# A nanobody against the UPF0310 protein FH748_06585, one replacement at a time

The target is FH748_06585, a UPF0310 family protein from Balneolaceae, and the binder is a 117-residue nanobody.

Target sequence: MNYWIIVASKDHMQDAKAGGFCQACHGKRWPLAKMNTGDGILFYSSKEKFSSGKSYQKFTAIGFVEDRVVYQPKINSDFNPYRRDIDFLDCEEVKIHPLLKKLHFVDNVNKWGYKLMNGFLEIDKHDFELIKSKMLTVH

Starting nanobody: QVQLVESGGGLVQSGDSLRLSCTASGRILRLSNVGWYRQAPGKRRELVADIYIAGIIDYADSVKGRFTISRDNTKDTVYLQMNSLKPEDTAVYYCNAYEVFEGAEYWGKGTQVTVSS

Co-folded model of the target and the binder:
């Protein structure tokens, strides 16, 4: 089982969650093709809205890759993103800042956003379970 | 206001090499995830190679081992080195950039690459 972070604005993540899918790196195939059925997916939203630039900096969704290969829906002539279906869990949003010193993928707390700028990141089980424990904790 | 400009295209023979360059006004490429796309007559635009801010690189299967994407942030330039060119590589090559702070997408106007047999 592998674990991944996808970066998306909160509004784009909400659209993905409503549709039961993920997109990565502006609709590219290769990031999704690396995922296996049952892999863990975290959504990180640096911005609340794609167009506004307003900072959000939270993990906003969590789920697992469903048993369907990468597909490309025909939306229109100009935009045909690749998608992968996700079994989303009910969760709470979690701010990234309190976790920075505990996260293995954060090599330098002063440049913690660097790897997230790729929009797609593989993480280890420790980091996934840490973030998941905070997102699924009701109490 | 921001423009991506591709250069280095031309007419070459099969087996030759070309080096494409993508530059931008305003030093935007150093802050961008950048891709090269190509479109042959009668075909859809296809991704050729990607280079990401934190070092991820990906290639289409059809160009692996022949093409190399690279970035020089001091010159705000992204390159596509195309070796062992084939007639099937004939296309207009476009530079695409997603600037990660403002979230803006930019496209160049393209450069023609023609490979004769």
């Amino acid at each position: 089982m592998n674990y991944w972070i996808i970066v998306a604005s909160k509004d784009h993540m909400q659209d993905a969650k409503a549709g039961g899918f993920c997109q990565a790196c502006h609709g590219k195939r290769w990031p999704l093709a690396k995922m296996n059925t049952g892999d863990g997916i975290l959504f990180y939203s640096s911005k609340e809205k794609f167009s506004s630039g307003k900072s959000y900096q939270k993990f906003t969704a969590i789920g697992f890759v469903e048993d369907r290969v990468v597909y490309q829906p025909k939306i229109n002539s100009d935009f045909n993103p690749y998608r992968r279906d996700i079994d989303f869990l009910d969760c709470e949003e979690v701010k990234i800042h309190p976790l920075l010193k505990k996260l293995h993928f954060v090599d330098n707390v002063n440049k913690w956003g660097y790897k997230l700028m790729n929009g797609f990141l593989e993480i280890d089980k420790h980091d996934f379970e840490l973030i998941k424990s905070k997102m699924l904790t009701v109490h | 206001q921001v423009q991506l400009v591709e250069s280095g295209g031309g007419l070459v023979q099969s087996g030759d090499s070309l080096r494409l360059s993508c530059t931008a006004s305003g030093r935007i490429l150093r802050l961008s995830n950048v891709g090269w796309y190509r479109q042959a007559p009668g075909k859809r635009r296809e991704l050729v190679a990607d280079i990401y801010i934190a070092g991820i690189i990906d290639y289409a299967d059809s160009v692996k081992g022949r093409f190399t994407i690279s970035r020089d942030n001091t010159k705000d330039t992204v390159y596509l080195q195309m070796n062992s060119l084939k007639p099937e590589d004939t296309a207009v090559y476009y530079c695409n950039a997603y600037e990660v702070f403002e979230g803006a997408e930019y496209w160049g106007k393209g450069t023609q690459v023609t490979v004769s047999s």

The site on the target brings together two stretches of chain. One carries the loop residues Cys25, His26 and Lys28 and the helical Trp30. The other runs from a helix bearing Tyr114 and Met117 into a loop at Asn118. Numbering is sequential along each chain and follows no antibody scheme.

The starting nanobody engages this surface largely through CDR2, where Asp50 forms a salt bridge with the target's Lys28. From CDR3, Tyr98 rests against the target's His26 and Phe101 against its Met117. None of these binders has been made or assayed, so all structures and outcomes are computed predictions.

## Trial 1: E102W

The predicted effect of E102W on binding, judged against the starting design, is a reduction. Glu102 in CDR3 only grazes the target's Lys47, and the tryptophan lies against the target's Gly53 instead. That contact may be poor compensation for losing a negative charge near a lysine. The starting design stays.

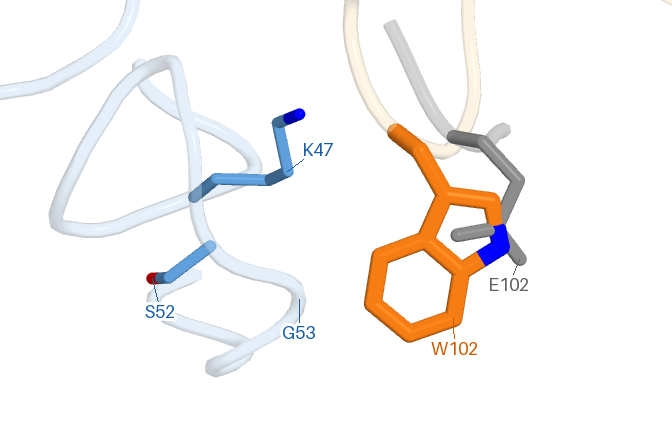
E102W, with the old side chain in gray, the new one in orange, and target residues Lys47, Ser52 and Gly53 in blue. Each close-up shows one of several predicted models, with close polar atoms joined by dashes; the discussion ignores those that don't recur across predictions.

## Trial 2: Y52L

When it comes to Y52L, modelled binding gets far worse. Tyr52 in CDR2 sits against the target's Cys25, Trp30 and Asn118 and hydrogen bonds to its Lys28, spanning both stretches of the site. The leucine variant cannot be placed reliably on the target, so we can only infer that the broad, flat ring is missed. Tyrosine stays.

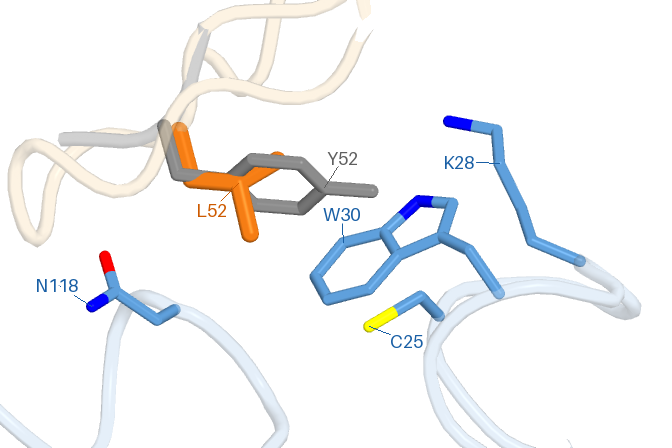
Y52L laid onto the earlier design's pose, with target residues Cys25, Lys28, Trp30 and Asn118.

## Trial 3: A54L

The computed outcome of A54L for engagement of the target is an improvement. Ala54 in CDR2 touches the target's Tyr114 and hydrogen bonds through its backbone to the target's Asn118. Leucine preserves both interactions and extends the packing to Lys115, Met117 and Asn118, plausibly burying more nonpolar surface at the end of that helix.

Hydrogen bonds also rearrange elsewhere. For example, the binder's Tyr52 switches from the target's Lys28 to its Trp30, while framework Tyr37 takes up Lys28. The A54L variant becomes the best design so far.

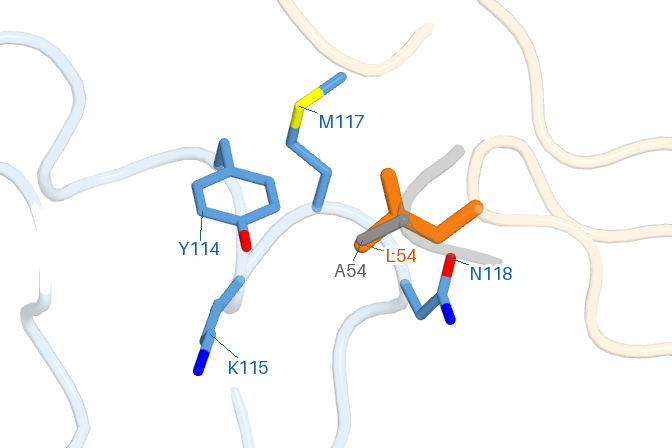
A54L beside target residues Tyr114, Lys115, Met117 and Asn118.

## Trial 4: D58Y

For the D58Y variant, the predicted verdict is strongly detrimental. Aspartate and tyrosine both lean on the target's Trp30 from this CDR2 position. Farther away, the binder's Asp50 regains a hydrogen bond to Trp30, but its Asn33, Tyr37 and Arg45 lose theirs to the target. The bulkier ring may be nudging the whole nanobody out of position, and Asp58 is retained.

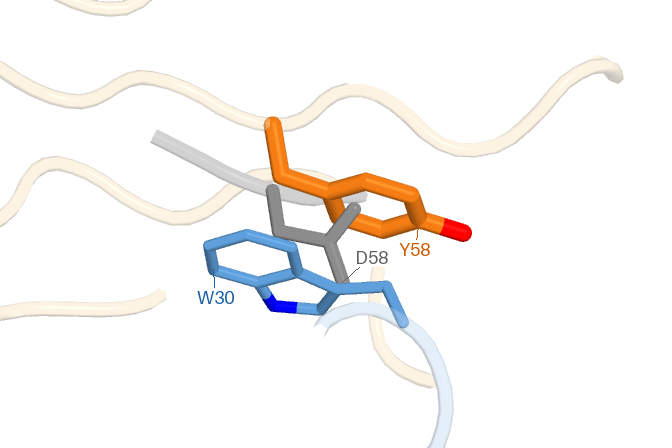
D58Y next to the target's Trp30.

## Trial 5: G103E

For binding to the target, G103E is predicted to be beneficial. Gly103 in CDR3 scarcely reaches the target's Lys47 and Phe50. Glutamate settles against both, along with Ala8 and Ser9, and hydrogen bonds to the backbone of Ser9, while its own backbone pairs with that of the target's Ser51.

Nearby, the binder's Val100 now meets the target's Val7 and Gly119, and the binder's Asn33 moves its hydrogen bond from the backbone of Met117 to that of Asn118. A carboxylate is a good partner for a backbone amide, and it probably helps anchor CDR3. G103E joins A54L in the best design so far.

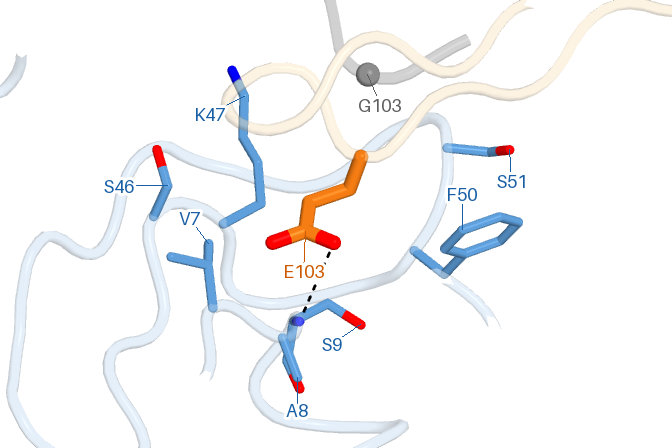
G103E among target residues Val7, Ala8, Ser9, Ser46, Lys47, Phe50 and Ser51.

## Trial 6: A104D

Judged against the best design so far, the expected effect of A104D on binding is neutral. Alanine and aspartate alike only brush the target's Ser51, which suggests that this CDR3 position is exposed enough to carry a charge without using it. Ala104 stays.

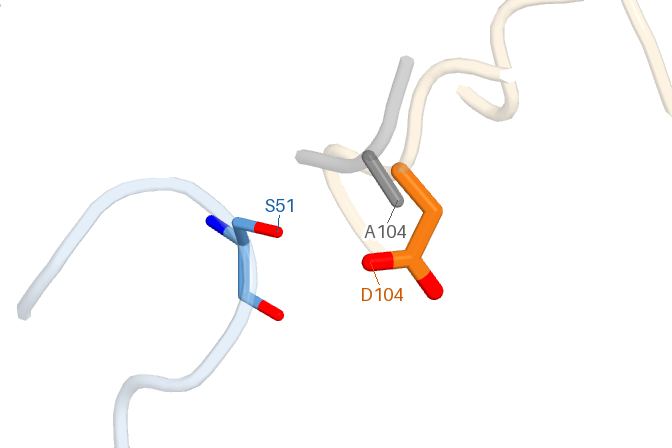
A104D near the target's Ser51.

## Trial 7: Y52F

With Y52F, predicted binding stays about where it is. Phenylalanine gives up the hydrogen bond to the target's Trp30 but still fits against Cys25, Trp30 and Asn118. Set beside the leucine result, this suggests that the ring matters much more than the hydroxyl. The design keeps Tyr52.

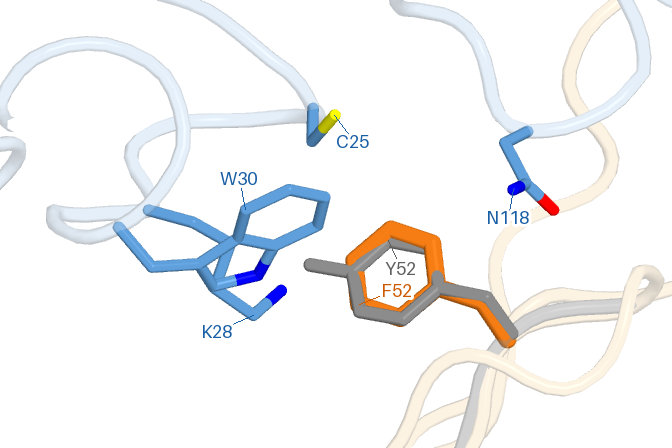
Y52F with target residues Cys25, Lys28, Trp30 and Asn118.

## Trial 8: Y98F

The modelled outcome of Y98F for engagement of the target is essentially no change. Either ring at this CDR3 position contacts the target's His26 and Phe50, so here too the hydroxyl appears dispensable. The replacement is not carried forward.

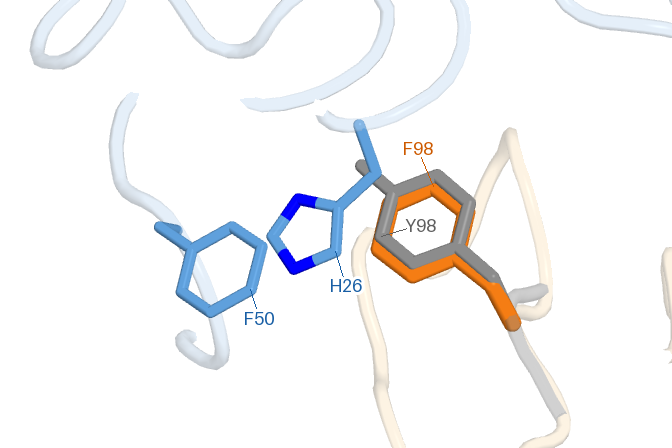
Y98F beside the target's His26 and Phe50.

## Trial 9: L54E

The computed verdict on L54E is detrimental. Glutamate holds on to the target's Tyr114 and Asn118, including the backbone hydrogen bond, but lacks leucine's contacts with Lys115 and Met117. Some CDR1 and CDR3 contacts shift as well. Despite the neighbouring lysine, no salt bridge appears, and a charged group is probably ill suited to covering this patch. Leu54 remains.

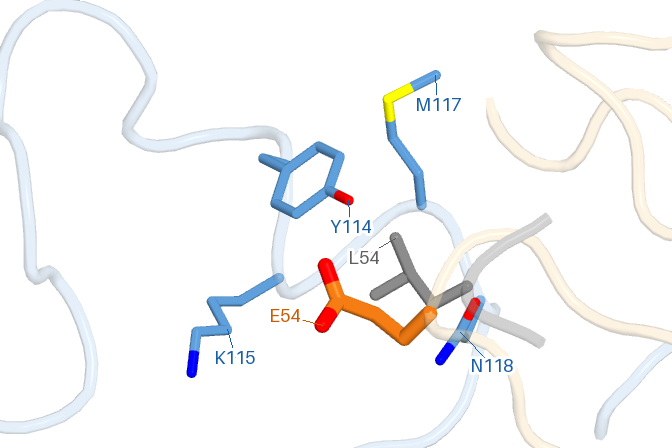
L54E with target residues Tyr114, Lys115, Met117 and Asn118.

## Trial 10: L54M

For binding to the target, L54M is expected to be detrimental. Methionine likewise keeps the target's Tyr114 and Asn118 while letting go of Lys115 and Met117. Being nonpolar is apparently not enough, and a flexible, unbranched chain may cost more to hold in place than leucine does. Leucine is kept.

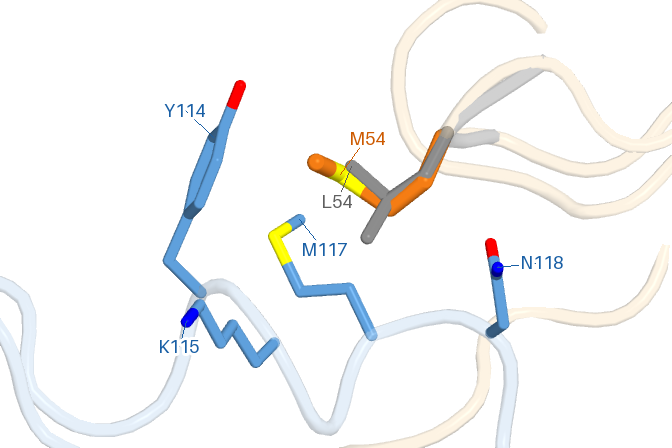
L54M beside target residues Tyr114, Lys115, Met117 and Asn118.

## Trial 11: Y52V

The predicted effect of Y52V on binding, relative to the best design so far, is a large reduction. Valine still touches the target's Trp30 and Asn118 but falls short of Cys25. Its lack of a hydrogen bond to Trp30 is unlikely to be the cause, since phenylalanine manages without one. The missing ring is the likelier explanation, and Tyr52 stays.

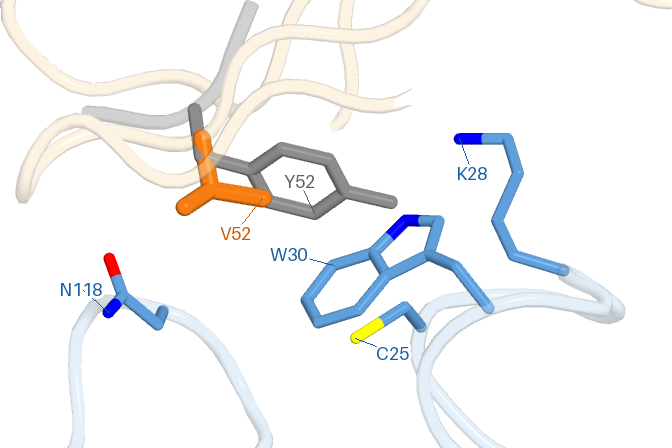
Y52V among target residues Cys25, Lys28, Trp30 and Asn118.

## Trial 12: L54V

When it comes to L54V, computed binding holds roughly steady. Valine retains the target's Tyr114 and Asn118 and loses Lys115 and Met117, just as methionine does, so those contacts do not explain the different outcomes. A compact, branched side chain may simply suit the spot.

CDR3 also adjusts, with Glu103 gaining a hydrogen bond to the target's His12 while approaching its similarly charged Asp11. Leu54 stays in the design.

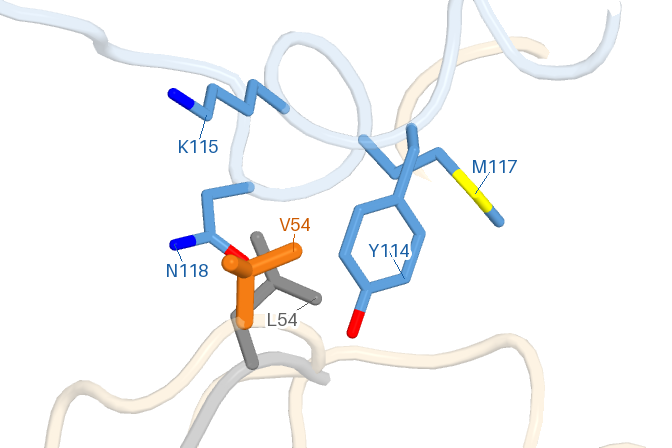
L54V with target residues Tyr114, Lys115, Met117 and Asn118.

## Trial 13: I56T

The predicted outcome of I56T for engagement of the target is an improvement. Isoleucine and threonine both rest on the target's Trp30 from this CDR2 position. Threonine keeps the branched shape while being smaller and more polar, which could help if the position is partly exposed to water.

The contacts themselves offer no clear reason. The binder's Phe101 gains the target's Val7 and some other CDR3 contacts drop away, but the same shifts accompany L54E and L54V. I56T is carried forward with A54L and G103E.

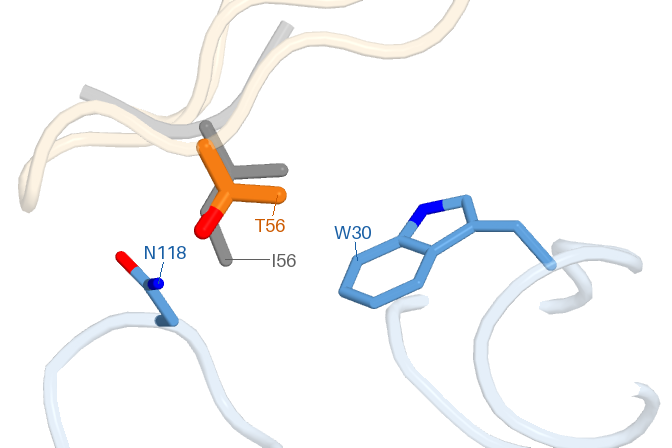
I56T near the target's Trp30 and Asn118.

## Trial 14: Y52G

For the Y52G variant, the modelled verdict is severely detrimental. Glycine removes the entire side chain that lies against the target's Cys25, Trp30 and Asn118, and no trustworthy arrangement of the complex emerges. An empty space and a floppier CDR2 could both contribute. Tyr52 is retained.

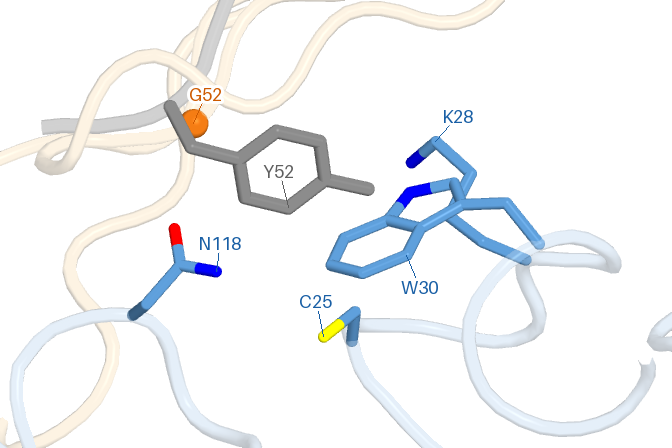
Y52G with target residues Cys25, Lys28, Trp30 and Asn118.

## Trial 15: N33K

For binding to the target, N33K is predicted to be highly detrimental. Asn33 in CDR1 hydrogen bonds to the backbone of the target's Asn118. Lysine forfeits that bond and brings a positive charge close to the target's Lys28. Framework Leu47 also parts from Lys28, and the binder's Ile53 from Asn118, as though repulsion and extra length were prying the interface apart. Asn33 stays.

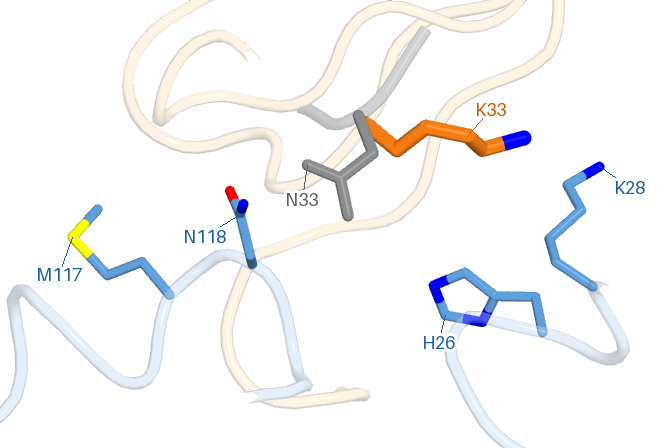
N33K among target residues His26, Lys28, Met117 and Asn118.

## Trial 16: L54S

Against the best design so far, the computed effect of L54S on binding is a large reduction. Leucine at this stage covers the target's Tyr114, Lys115 and Asn118. Serine keeps the backbone hydrogen bond to Asn118 and adds another from its hydroxyl, but loses all of that packing. The polar bond seems a poor substitute for buried surface, and leucine remains.

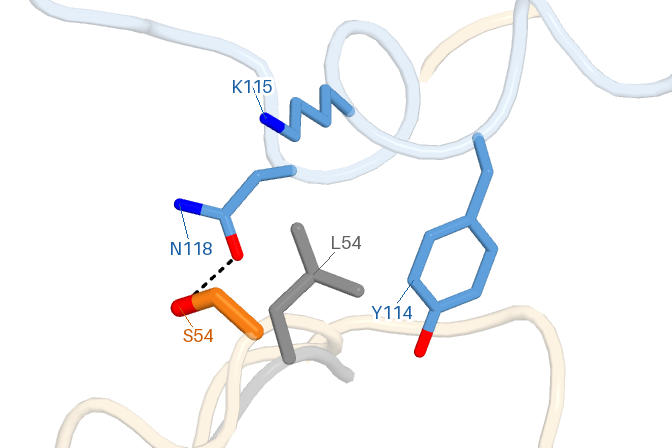
L54S beside target residues Tyr114, Lys115 and Asn118.

## Trial 17: I53S

With I53S, predicted binding gets worse. Ile53 in CDR2 nestles against the target's Met117 and Asn118. Serine still touches Met117 and keeps the backbone hydrogen bond to Asn118, but no longer packs against the latter. Although CDR1 and CDR3 contacts shift too, the simplest reading is that nonpolar bulk is useful here. Ile53 is kept.

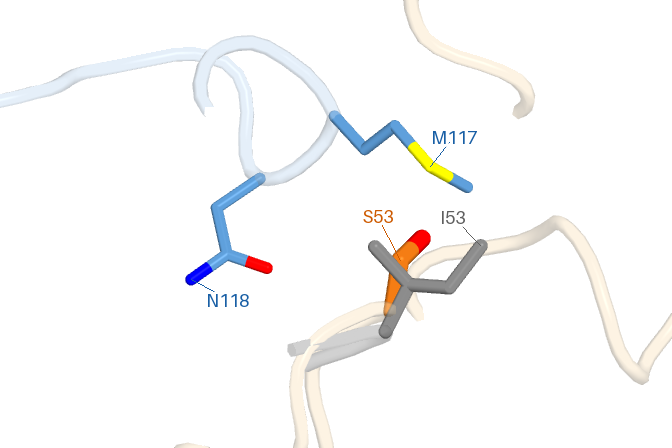
I53S next to the target's Met117 and Asn118.

## Trial 18: L54Y

The expected outcome of L54Y for engagement of the target is a loss. Tyrosine reaches the target's Tyr114 and Lys115 and preserves the backbone hydrogen bond to Asn118, yet neither it nor the binder's Ile53 now fits snugly against that asparagine. The ring may be too large to let the loop seat closely. Leu54 stays.

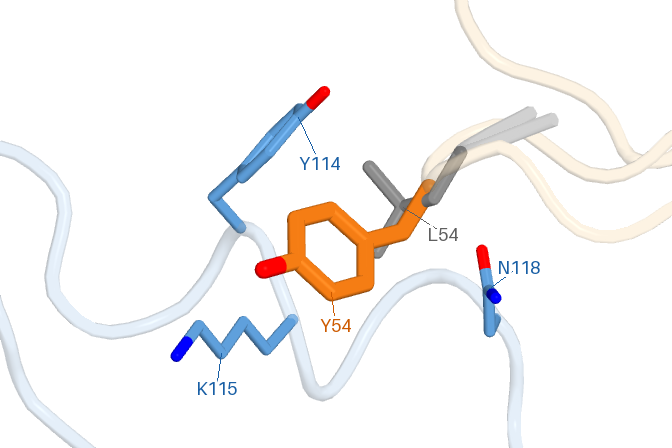
L54Y with target residues Tyr114, Lys115 and Asn118.

## The final design: A54L, G103E and I56T

The best design overall is the one from trial 13. It is predicted to bind far better than the starting nanobody, and its interface is modelled with confidence.

Final nanobody: QVQLVESGGGLVQSGDSLRLSCTASGRILRLSNVGWYRQAPGKRRELVADIYILGTIDYADSVKGRFTISRDNTKDTVYLQMNSLKPEDTAVYYCNAYEVFEEAEYWGKGTQVTVSS

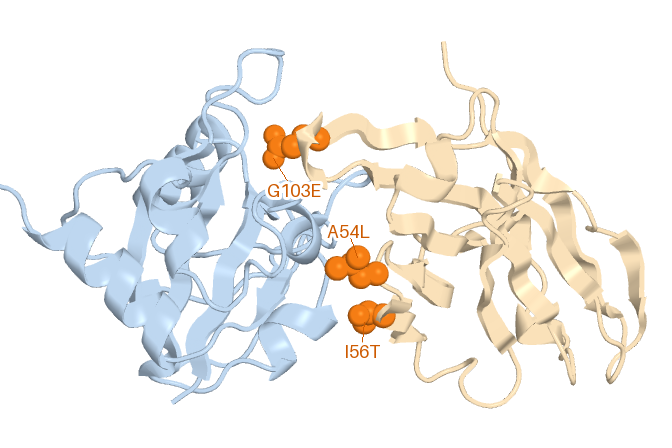
The whole final complex, with the target in pale blue, the binder in pale orange, and the side chains introduced by A54L, I56T and G103E as orange spheres.

## What this target wants from a binder

In CDR2, the predictions favor an aromatic ring at position 52, either tyrosine or phenylalanine, against the target's Cys25, Trp30 and Asn118. At 54 they favor a branched aliphatic residue, leucine or valine, facing the target's Tyr114 and Asn118. Isoleucine is preferred to serine at 53, and threonine to isoleucine at 56.

In CDR3, they favor glutamate at 103, reaching the target's Ser9, while the hydroxyl at 98 and a negative charge at 104 make little difference. In CDR1, asparagine at 33 supplies a hydrogen bond to the target's backbone. The binder's Asp50 and Tyr37 engage the target's Lys28 in the model, though no trial tests them.

The predictions argue against leucine, valine or glycine at binder position 52, and against serine, glutamate, methionine or tyrosine at 54. They also disfavor exchanging the acidic residues at 58 and 102 for the large aromatics tried there, and placing a lysine at 33, close to the target's own Lys28.